Computed effects of sequential mutations in an 80-residue minibinder to a Clostridiaceae nucleotidase

The target was a nucleotidase from Clostridiaceae, an enzyme of the kind that removes phosphate from nucleotides; the sequence used may be one domain of the full protein. The binder was a minibinder of 80 residues. Every structure described here was modelled, and every effect on binding was likewise a computational call, drawn from how a structure prediction model judged the interface; nothing was measured. Mutations were tried one variant at a time, each built on the best design so far, here called the incumbent.

Target sequence: MNTFSLTIGIDIDATLTEPYYWLPFTNEYFGLNQKPEDMTCYDLAVNLGISEEEYLEFYLEHGEKIHRHSPIRKEAPSILQDMYPTHQLYYITARHPNMEKVTKDWLSRHAIPQNGLFLLGSHDKVGKAQELRCDLFIEDRYENARAIAESGVDVLLMDCTYNRNQEMLPNMKRIENWYQVQDVISTMEKNRLTLKNL

Starting design: GEFERKREAIGKLIRLQAKKQRPKGVDEGDAERRVAQLERELSPEQTKEQQLDIIRAVAQLAFPDPDDAEFIVSFSARIL

Co-folded model of the target and the binder:
Amino acid sequence: MNTFSLTIGIDIDATLTEPYYWLPFTNEYFGLNQKPEDMTCYDLAVNLGISEEEYLEFYLEHGEKIHRHSPIRKEAPSILQDMYPTHQLYYITARHPNMEKVTKDWLSRHAIPQNGLFLLGSHDKVGKAQELRCDLFIEDRYENARAIAESGVDVLLMDCTYNRNQEMLPNMKRIENWYQVQDVISTMEKNRLTLKNL
Amino acid sequence: GEFERKREAIGKLIRLQAKKQRPKGVDEGDAERRVAQLERELSPEQTKEQQLDIIRAVAQLAFPDPDDAEFIVSFSARIL
């Protein structure tokens, strides 16, 4: 029996977690009143008008706690559980390796199935996507999504305020939620096609 | 100037992580010695790679967990 199977790379922050959960914490810490609509680029320090040093100090004090308590996008667990018997699921994150335990515990608490977890400590995900031979990658950071797409991997860009008004390559598709991820994957399964062949 | 501010910021990161990692047995007094070492050894005449090597050596002395030491190196690279 021939089974169509995808190798799928999945980002964690803002792709699997609810976006903007960080915002109340940074507002309180820096005395700000920023809203999701004010997040017009990915770089949080630029959006908040703070220095890189101030951001890094904030992250060192609060980052692990925020990772621990980040809400998951509501539909993601059930959809990933439905995908797992057929597809290979790799979580590929820019989180630093010293966040491994909090990240593993978080995935476990939400019953997220996996074939592997890679904490890269950088936004450079192309090498890992190629190493794993990803067919599809799901990302919220446009620069990562574009670099991955240019390398020949199909990409689903999870819609966030900071990634709007960006060029979509032929093998990139904007999605708004995990139901749309499910719809795309079902279509690819049914037709045995890649995004660029549609 | 600018280099002295960057060096001070990196020293602050080491102090903050040492405070955070007290449950792992990291000693804040030892971290102060490592920051003093950094202030003595780090120089603007060095290349970025040389500066990061010094920071790595200092961080490895301050933090037994190699992931915690590399965390400081990675953040320092963003500051430098």

In the model, the starting design laid two of its helices, the first and the fourth, against one target helix and a nearby loop. The target helix supplied E52, E53, Y55, L56, E57, Y59, L60 and E61, a surface that mixes acidic side chains with leucines and a tyrosine. The loops supplied H96, P97, N98 and G121.

On binder helix 1, L13 packed against target L56 and L60, and L16 against target E57 and L60. Around them, A9 lay on target E53, Q17 lay on target L60, K12 formed a salt bridge with target E57, and the side chain of K20 hydrogen-bonded to the backbone of target E61. On binder helix 4, F71 sat among target Y59, L60, H96 and N98, F75 covered target L56, Y59 and H96, and I79 rested on target E53 and L56. R78 paired with target E52, while D67 and D68 met the loop at target P97 and N98. The starting design was the first incumbent.

The first variant carried K20->W on binder helix 1. K20 had reached the backbone of target E61 with a hydrogen bond from its side chain. Status of K20->W: predicted affinity diminished greatly versus the incumbent, which stayed in place. The model could not settle on a placement for W20, so no new contacts can be described. A likely reason is that a bulky, uncharged ring replaced a slim, positively charged chain beside an acidic residue.

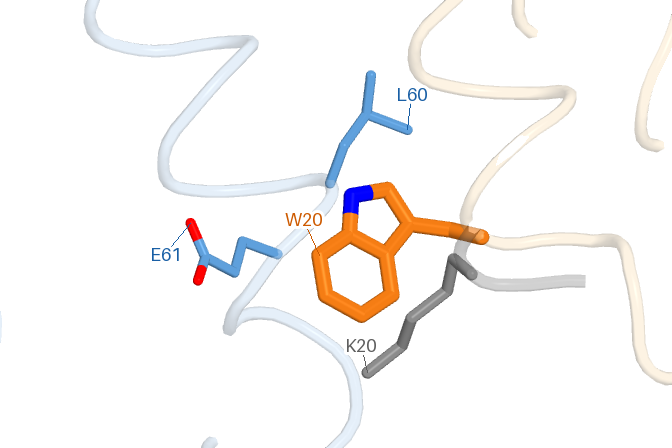
Close-up of K20->W, with the old binder side chain in gray, the new one in orange and target residues L60 and E61 in blue. Here and below, any dashes link polar atoms that lie close in one sampled model; only those that persist from model to model count as bonds in the text.

The second variant carried F75->Q on binder helix 4. F75 had packed against target L56, Y59 and H96. Against the incumbent, the F75->Q variant lost on predicted affinity by a wide margin, and F75 was kept. Q75 still lay against target L56, but its contacts with target Y59 and H96 were gone. The probable cause is that a polar amide is a poor substitute for a nonpolar ring on this largely greasy patch.

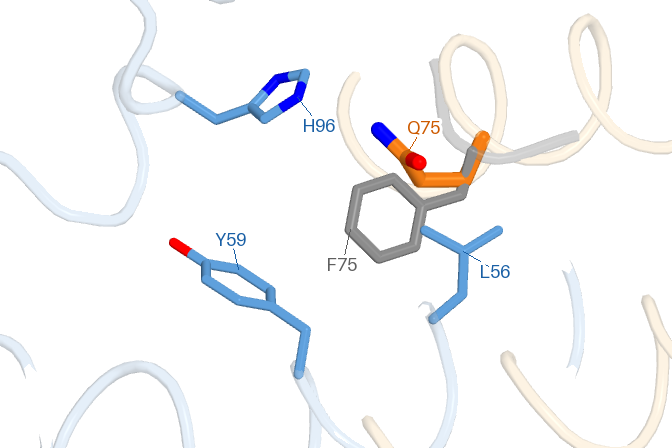
Close-up of F75->Q with target residues L56, Y59 and H96.

The third variant carried K12->E on binder helix 1, where K12 had packed against target E57 and formed a salt bridge with it. Owing to K12->E, the complex was predicted to weaken, a plain loss though not among the largest, and the incumbent stood. E12 only grazed target E57. Two negative charges now faced each other where opposite charges had paired, and their repulsion probably explains the result.

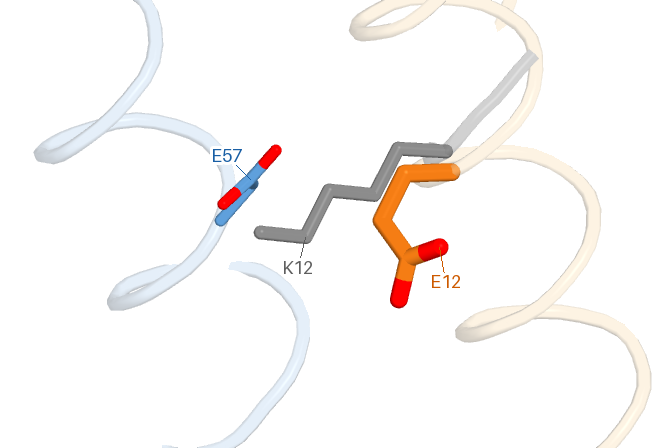
Close-up of K12->E with target residue E57.

The fourth variant combined two mutations on binder helix 4, F71->Y and I79->M. F71 had nestled among target Y59, L60, H96 and N98, and I79 had rested on target E53 and L56. Predicted binding of the binder after F71->Y and I79->M was far worse than that of the incumbent, which was retained. Neither new side chain was placed with confidence. The hydroxyl of Y71 may have suited a packed position badly, but M79 changed shape as well, and the pair cannot be separated.

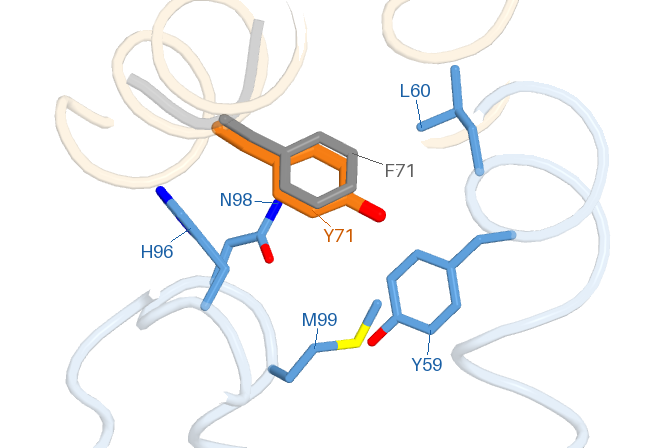
Close-up of F71->Y with target residues Y59, L60, H96, N98 and M99.

The fifth variant combined L13->I on binder helix 1 with D68->F on binder helix 4. L13 had packed against target L56 and L60, and D68 had hydrogen-bonded to target N98. Together, L13->I and D68->F were expected to weaken binding severely, and neither was carried forward. The model gave no trustworthy position for I13 or F68. The second mutation exchanged a charged side chain for a large nonpolar one beside a polar asparagine, which may have contributed, but the share of each mutation is unknown.

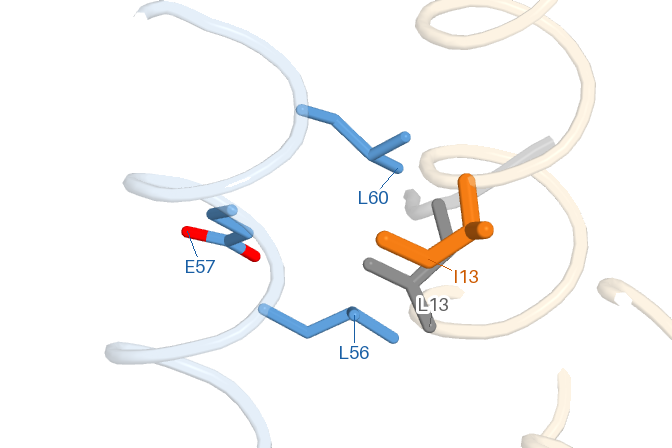
Close-up of L13->I with target residues L56, E57 and L60.

The sixth variant combined L16->R on binder helix 1 with D68->R on binder helix 4. L16 had packed against target E57 and L60, while D68 had hydrogen-bonded to target N98. Status of L16->R with D68->R: predicted affinity diminished greatly versus the incumbent, which was unchanged. Neither arginine could be located reliably. Putting a charged chain where leucine had met target L60 was a plausible source of trouble, although this pair alone could not show it.

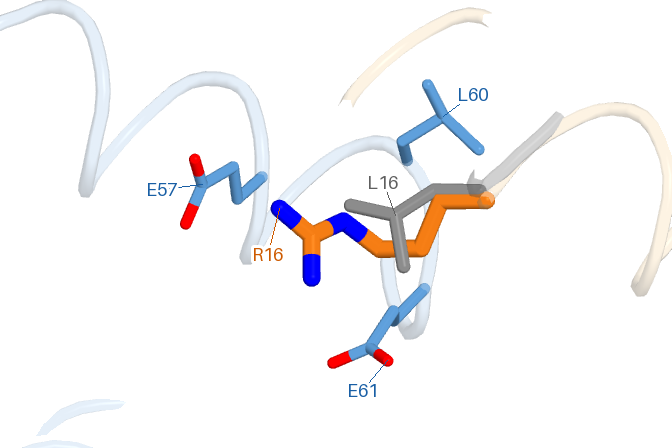
Close-up of L16->R, the variant laid onto the earlier design's pose, with target residues E57, L60 and E61.

The seventh variant combined D67->E and I79->V, both on binder helix 4. D67 had packed against target P97 and N98, and I79 against target E53 and L56. Against the incumbent, the D67->E and I79->V variant lost heavily on predicted affinity, so D67 and I79 both remained. The modelled interface was too uncertain to yield contacts for E67 or V79. Both mutations preserved the general character of the side chain, one acidic and one nonpolar, so simple chemistry does not account for the size of the drop.

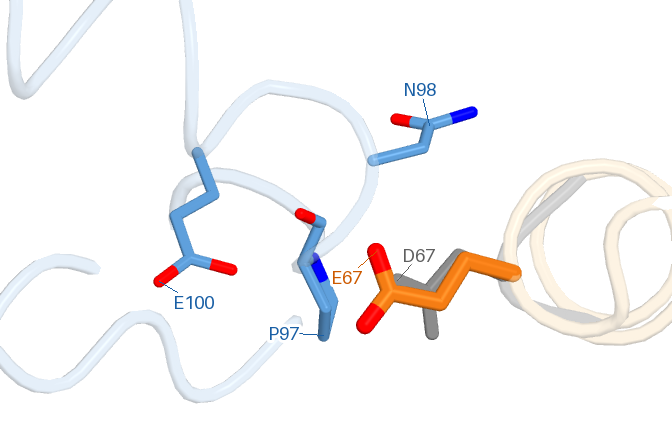
Close-up of D67->E with target residues P97, N98 and E100.

The eighth variant carried F75->H on binder helix 4. As before, F75 packed against target L56, Y59 and H96. Owing to F75->H, the complex was predicted to weaken greatly, and the incumbent kept its phenylalanine. H75 had no dependable position in the model. Histidine keeps an aromatic ring but a polar one, so the likely fault was polarity beside target L56 and Y59, in line with the loss seen for glutamine.

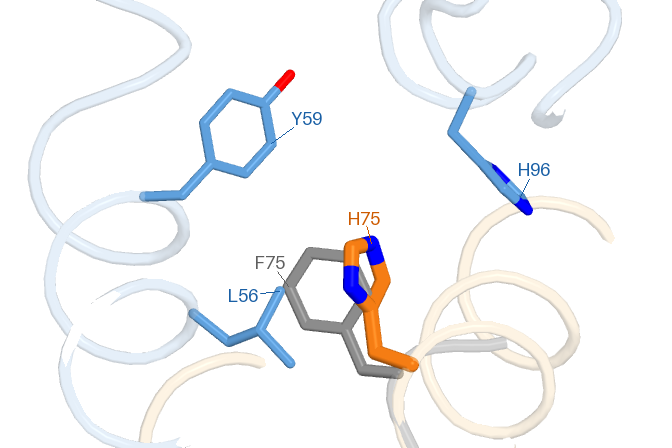
Close-up of F75->H with target residues L56, Y59 and H96.

The ninth variant combined K20->Y on binder helix 1 with F71->H on binder helix 4. K20 had hydrogen-bonded to the backbone of target E61, and F71 had packed among target Y59, L60, H96 and N98. Predicted binding of the binder after K20->Y and F71->H was far worse than that of the incumbent, which stayed as it was. Neither replacement was placed convincingly. One mutation removed a positive charge near target E61 and the other put a polar ring at a packed site; either or both may have been responsible.

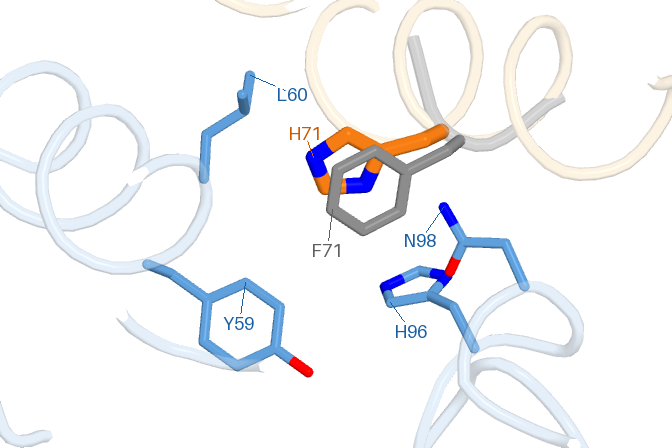
Close-up of F71->H, the variant laid onto the earlier design's pose, with target residues Y59, L60, H96 and N98.

The tenth variant carried L16->V on binder helix 1, where L16 had packed against target E57 and L60. L16->V was expected to weaken binding, plainly but not drastically, and L16 was kept. V16 still touched target L60 but no longer packed against target E57, and the neighboring binder residue L13 lost its packing on target L56. Valine is shorter than leucine, so it probably filled the space less well.

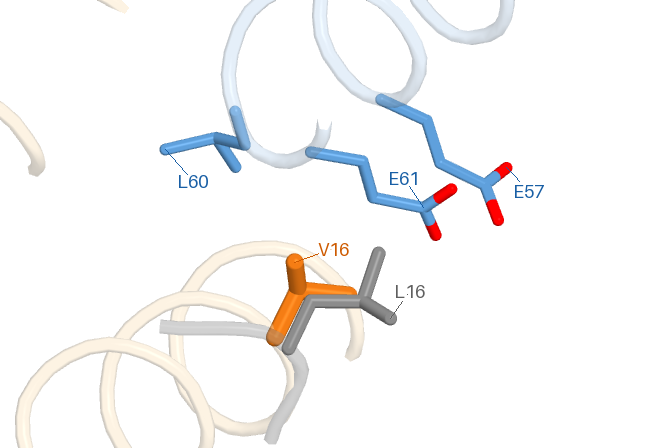
Close-up of L16->V with target residues E57, L60 and E61.

The eleventh variant combined K20->N on binder helix 1 with S74->T on binder helix 4. K20 had hydrogen-bonded to the backbone of target E61, and S74 had made only slight contact with target H96 and G121. Status of K20->N with S74->T: predicted affinity diminished versus the incumbent, and neither mutation was adopted. N20 made only faint contact with target L60 and E64, whereas T74 packed against target H96. Elsewhere, binder F75 lost target Y59 and binder R78 lost its packing on target L56. The shorter, uncharged N20 may have cost the attraction to this acidic end of the helix, but the pairing leaves that open.

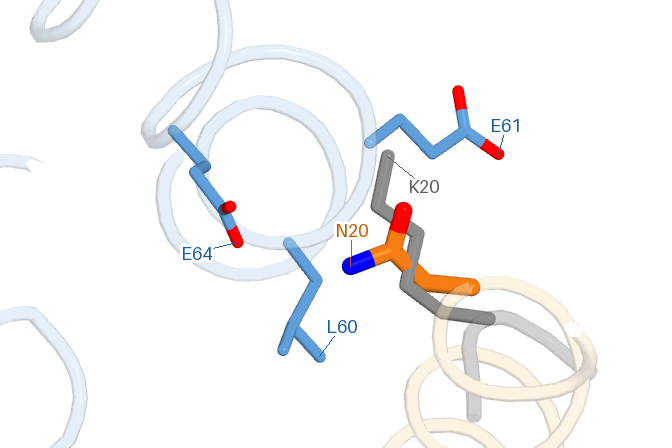
Close-up of K20->N with target residues L60, E61 and E64.

The twelfth variant combined K12->R on binder helix 1 with D67->N on binder helix 4. K12 had packed against target E57 and formed a salt bridge with it, and D67 had packed against target P97 and N98. Against the incumbent, the K12->R and D67->N variant won on predicted affinity, and both mutations were carried forward. R12 kept the salt bridge to target E57, and N67 kept its packing on target P97 and N98. Since the contacts hardly changed, they do not explain the gain, nor do they show which mutation produced it.

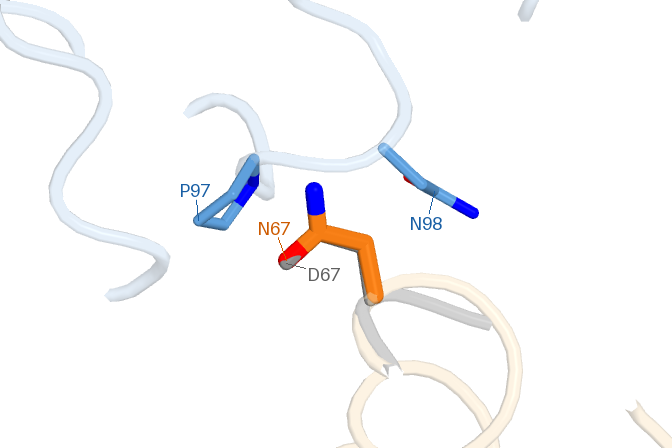
Close-up of D67->N with target residues P97 and N98.

The thirteenth variant carried L16->R by itself, now alongside R12 and N67. In this incumbent, L16 packed against target E57 and E61. Owing to L16->R, the complex was predicted to weaken greatly, and L16 stayed. R16 did form a salt bridge with target E61 and lay against target L60, yet binder L13 lost its packing on target L60. The new charge pair apparently did not repay the loss of a nonpolar side chain.

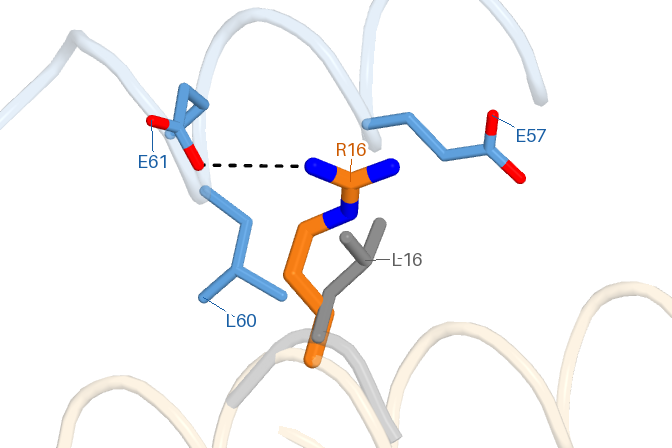
Close-up of L16->R with target residues E57, L60 and E61.

The fourteenth variant carried E70->D on binder helix 4. At E70, the binder's own backbone had hydrogen-bonded to target H96. Predicted binding of the binder after E70->D was better than that of the incumbent, and D70 joined R12 and N67 in the design carried forward. D70 both hydrogen-bonded to target H96 and packed against it, while the hydrogen bond from binder D68 to target N98 disappeared. Aspartate keeps the negative charge on a shorter chain, which may have suited the space beside the histidine.

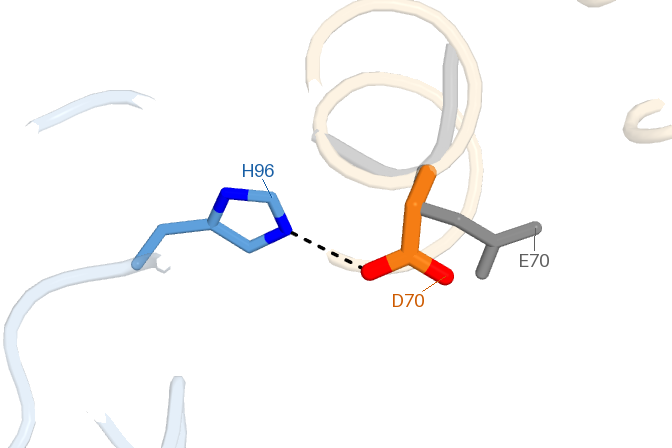
Close-up of E70->D with target residue H96.

The fifteenth variant carried F75->M on binder helix 4. In the incumbent of that stage, F75 packed against target L56 and Y59. F75->M was expected to improve binding, and M75 was carried forward with R12, N67 and D70. M75 packed against target L56 and L60, giving up target Y59, and binder R78 gained packing on target E52. Methionine is nonpolar and flexible, which probably let it settle against the two leucines.

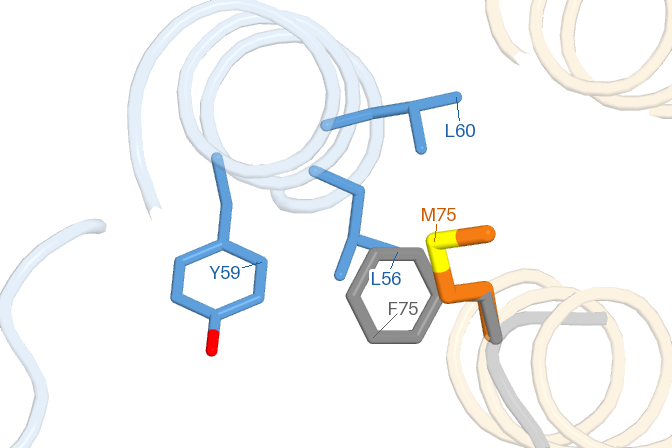
Close-up of F75->M with target residues L56, Y59 and L60.

The sixteenth variant combined N67->K and I79->R on binder helix 4. N67 had packed against target P97 and N98, and I79 against target E53 and L56. Status of N67->K with I79->R: predicted affinity diminished greatly versus the incumbent, which was left unaltered. Neither K67 nor R79 had a reliable position. Replacing isoleucine with a charged chain beside target L56 may have been costly, but the part played by K67 cannot be told apart.

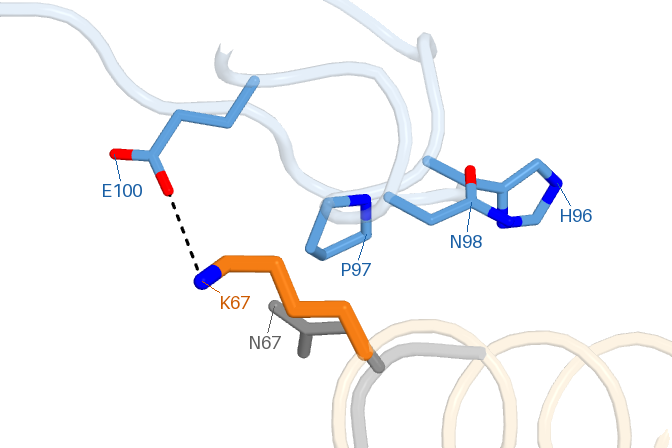
Close-up of N67->K with target residues H96, P97, N98 and E100.

The seventeenth variant carried R12->M on binder helix 1, where R12 had held a salt bridge with target E57. Against the incumbent, the R12->M variant lost on predicted affinity, a plain decline, and R12 was retained. M12 made only marginal contact with target E57. Methionine is long enough to reach outward but carries no charge, so the missing attraction to the glutamate is the likely reason.

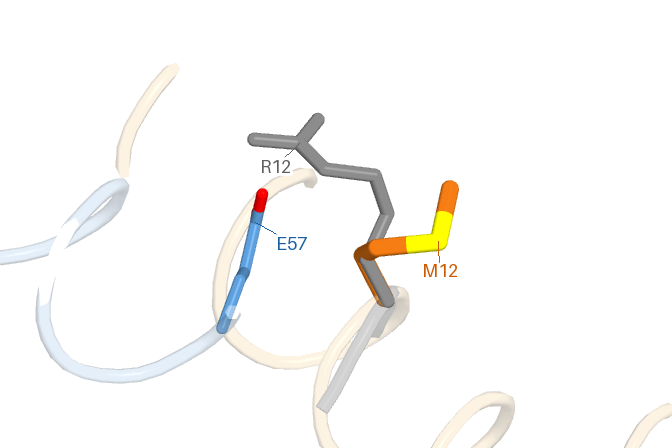
Close-up of R12->M with target residue E57.

The eighteenth variant carried D68->E on binder helix 4. In the incumbent, D68 made little more than passing contact with target N98. Owing to D68->E, the complex was predicted to stay about as strong as before, and D68 was kept. E68 hydrogen-bonded to target N98 and packed against it, but binder K20 lost its hydrogen bond to the backbone of target E61. One contact gained against one lost may account for the even result.

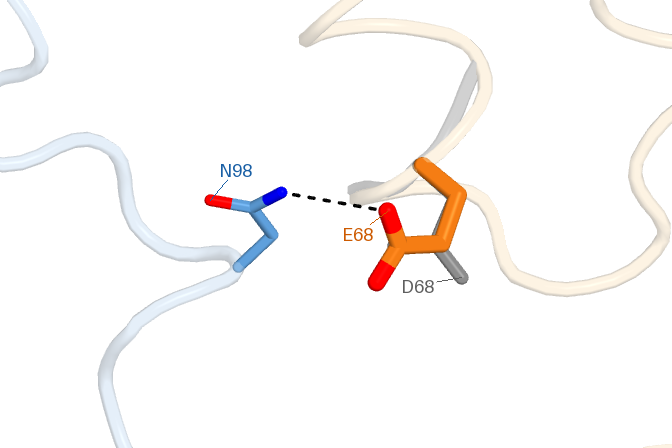
Close-up of D68->E with target residue N98.

The best design overall was therefore the one carrying K12->R, D67->N, E70->D and F75->M, predicted to bind far better than the starting design.

Final design: GEFERKREAIGRLIRLQAKKQRPKGVDEGDAERRVAQLERELSPEQTKEQQLDIIRAVAQLAFPDPNDADFIVSMSARIL

Its interface was modelled with confidence. On binder helix 1, L13 and L16 packed against target L56, E57 and L60, R5 and R12 formed salt bridges with target E53 and E57, and K20 again hydrogen-bonded to the backbone of target E61. On binder helix 4, F71, M75 and I79 covered the nonpolar part of the target helix, R78 paired with target E52, and N67 and D70 met the loop at target P97, N98 and H96.

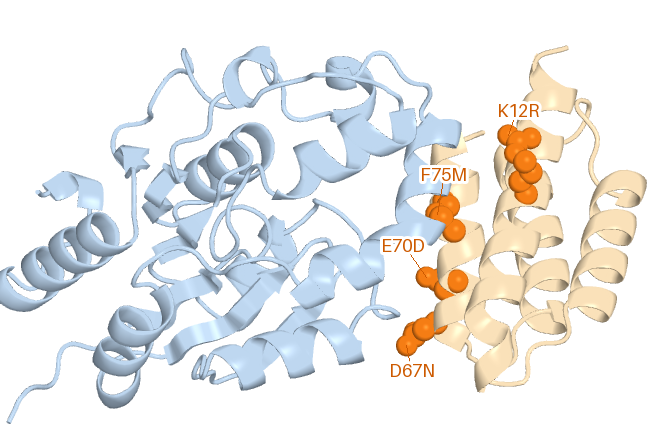
The whole final complex, with the target in pale blue, the binder in pale orange and the side chains that differ from the starting design as orange spheres.

Taken together, the predictions favored a nonpolar core ringed by positive charge. At binder position 16, leucine outperformed both the shorter valine and the charged arginine against target L60. At position 75, methionine was favored over phenylalanine, and polar glutamine and histidine were strongly disfavored. Positions 13, 71 and 79 also faced target leucines, and every variant that altered them fared far worse, but always with a second mutation present, so keeping L13, F71 and I79 is the cautious reading rather than an isolated result.

Target E57 called for a positive charge at position 12: glutamate and methionine there both lost, while arginine arrived in a winning pair. Lysine was the safest choice at position 20. Tryptophan alone was strongly disfavored, and tyrosine and asparagine appeared only in losing pairs; still, the hydrogen bond to target E61 vanished in the D68->E variant without a predicted cost, so that bond alone does not explain the preference. R5 and R78 paired with target E53 and E52 in the final model but were never mutated.

Near the target loop, aspartate at position 70 was favored beside H96. Asparagine at position 67 came with the winning pair, its own share unproven. Position 68 tolerated either aspartate or glutamate, while phenylalanine and arginine there were seen only in failing pairs. What the predictions warned against most clearly was polar or charged side chains over target L56 and L60, and the loss of positive charge opposite target E57.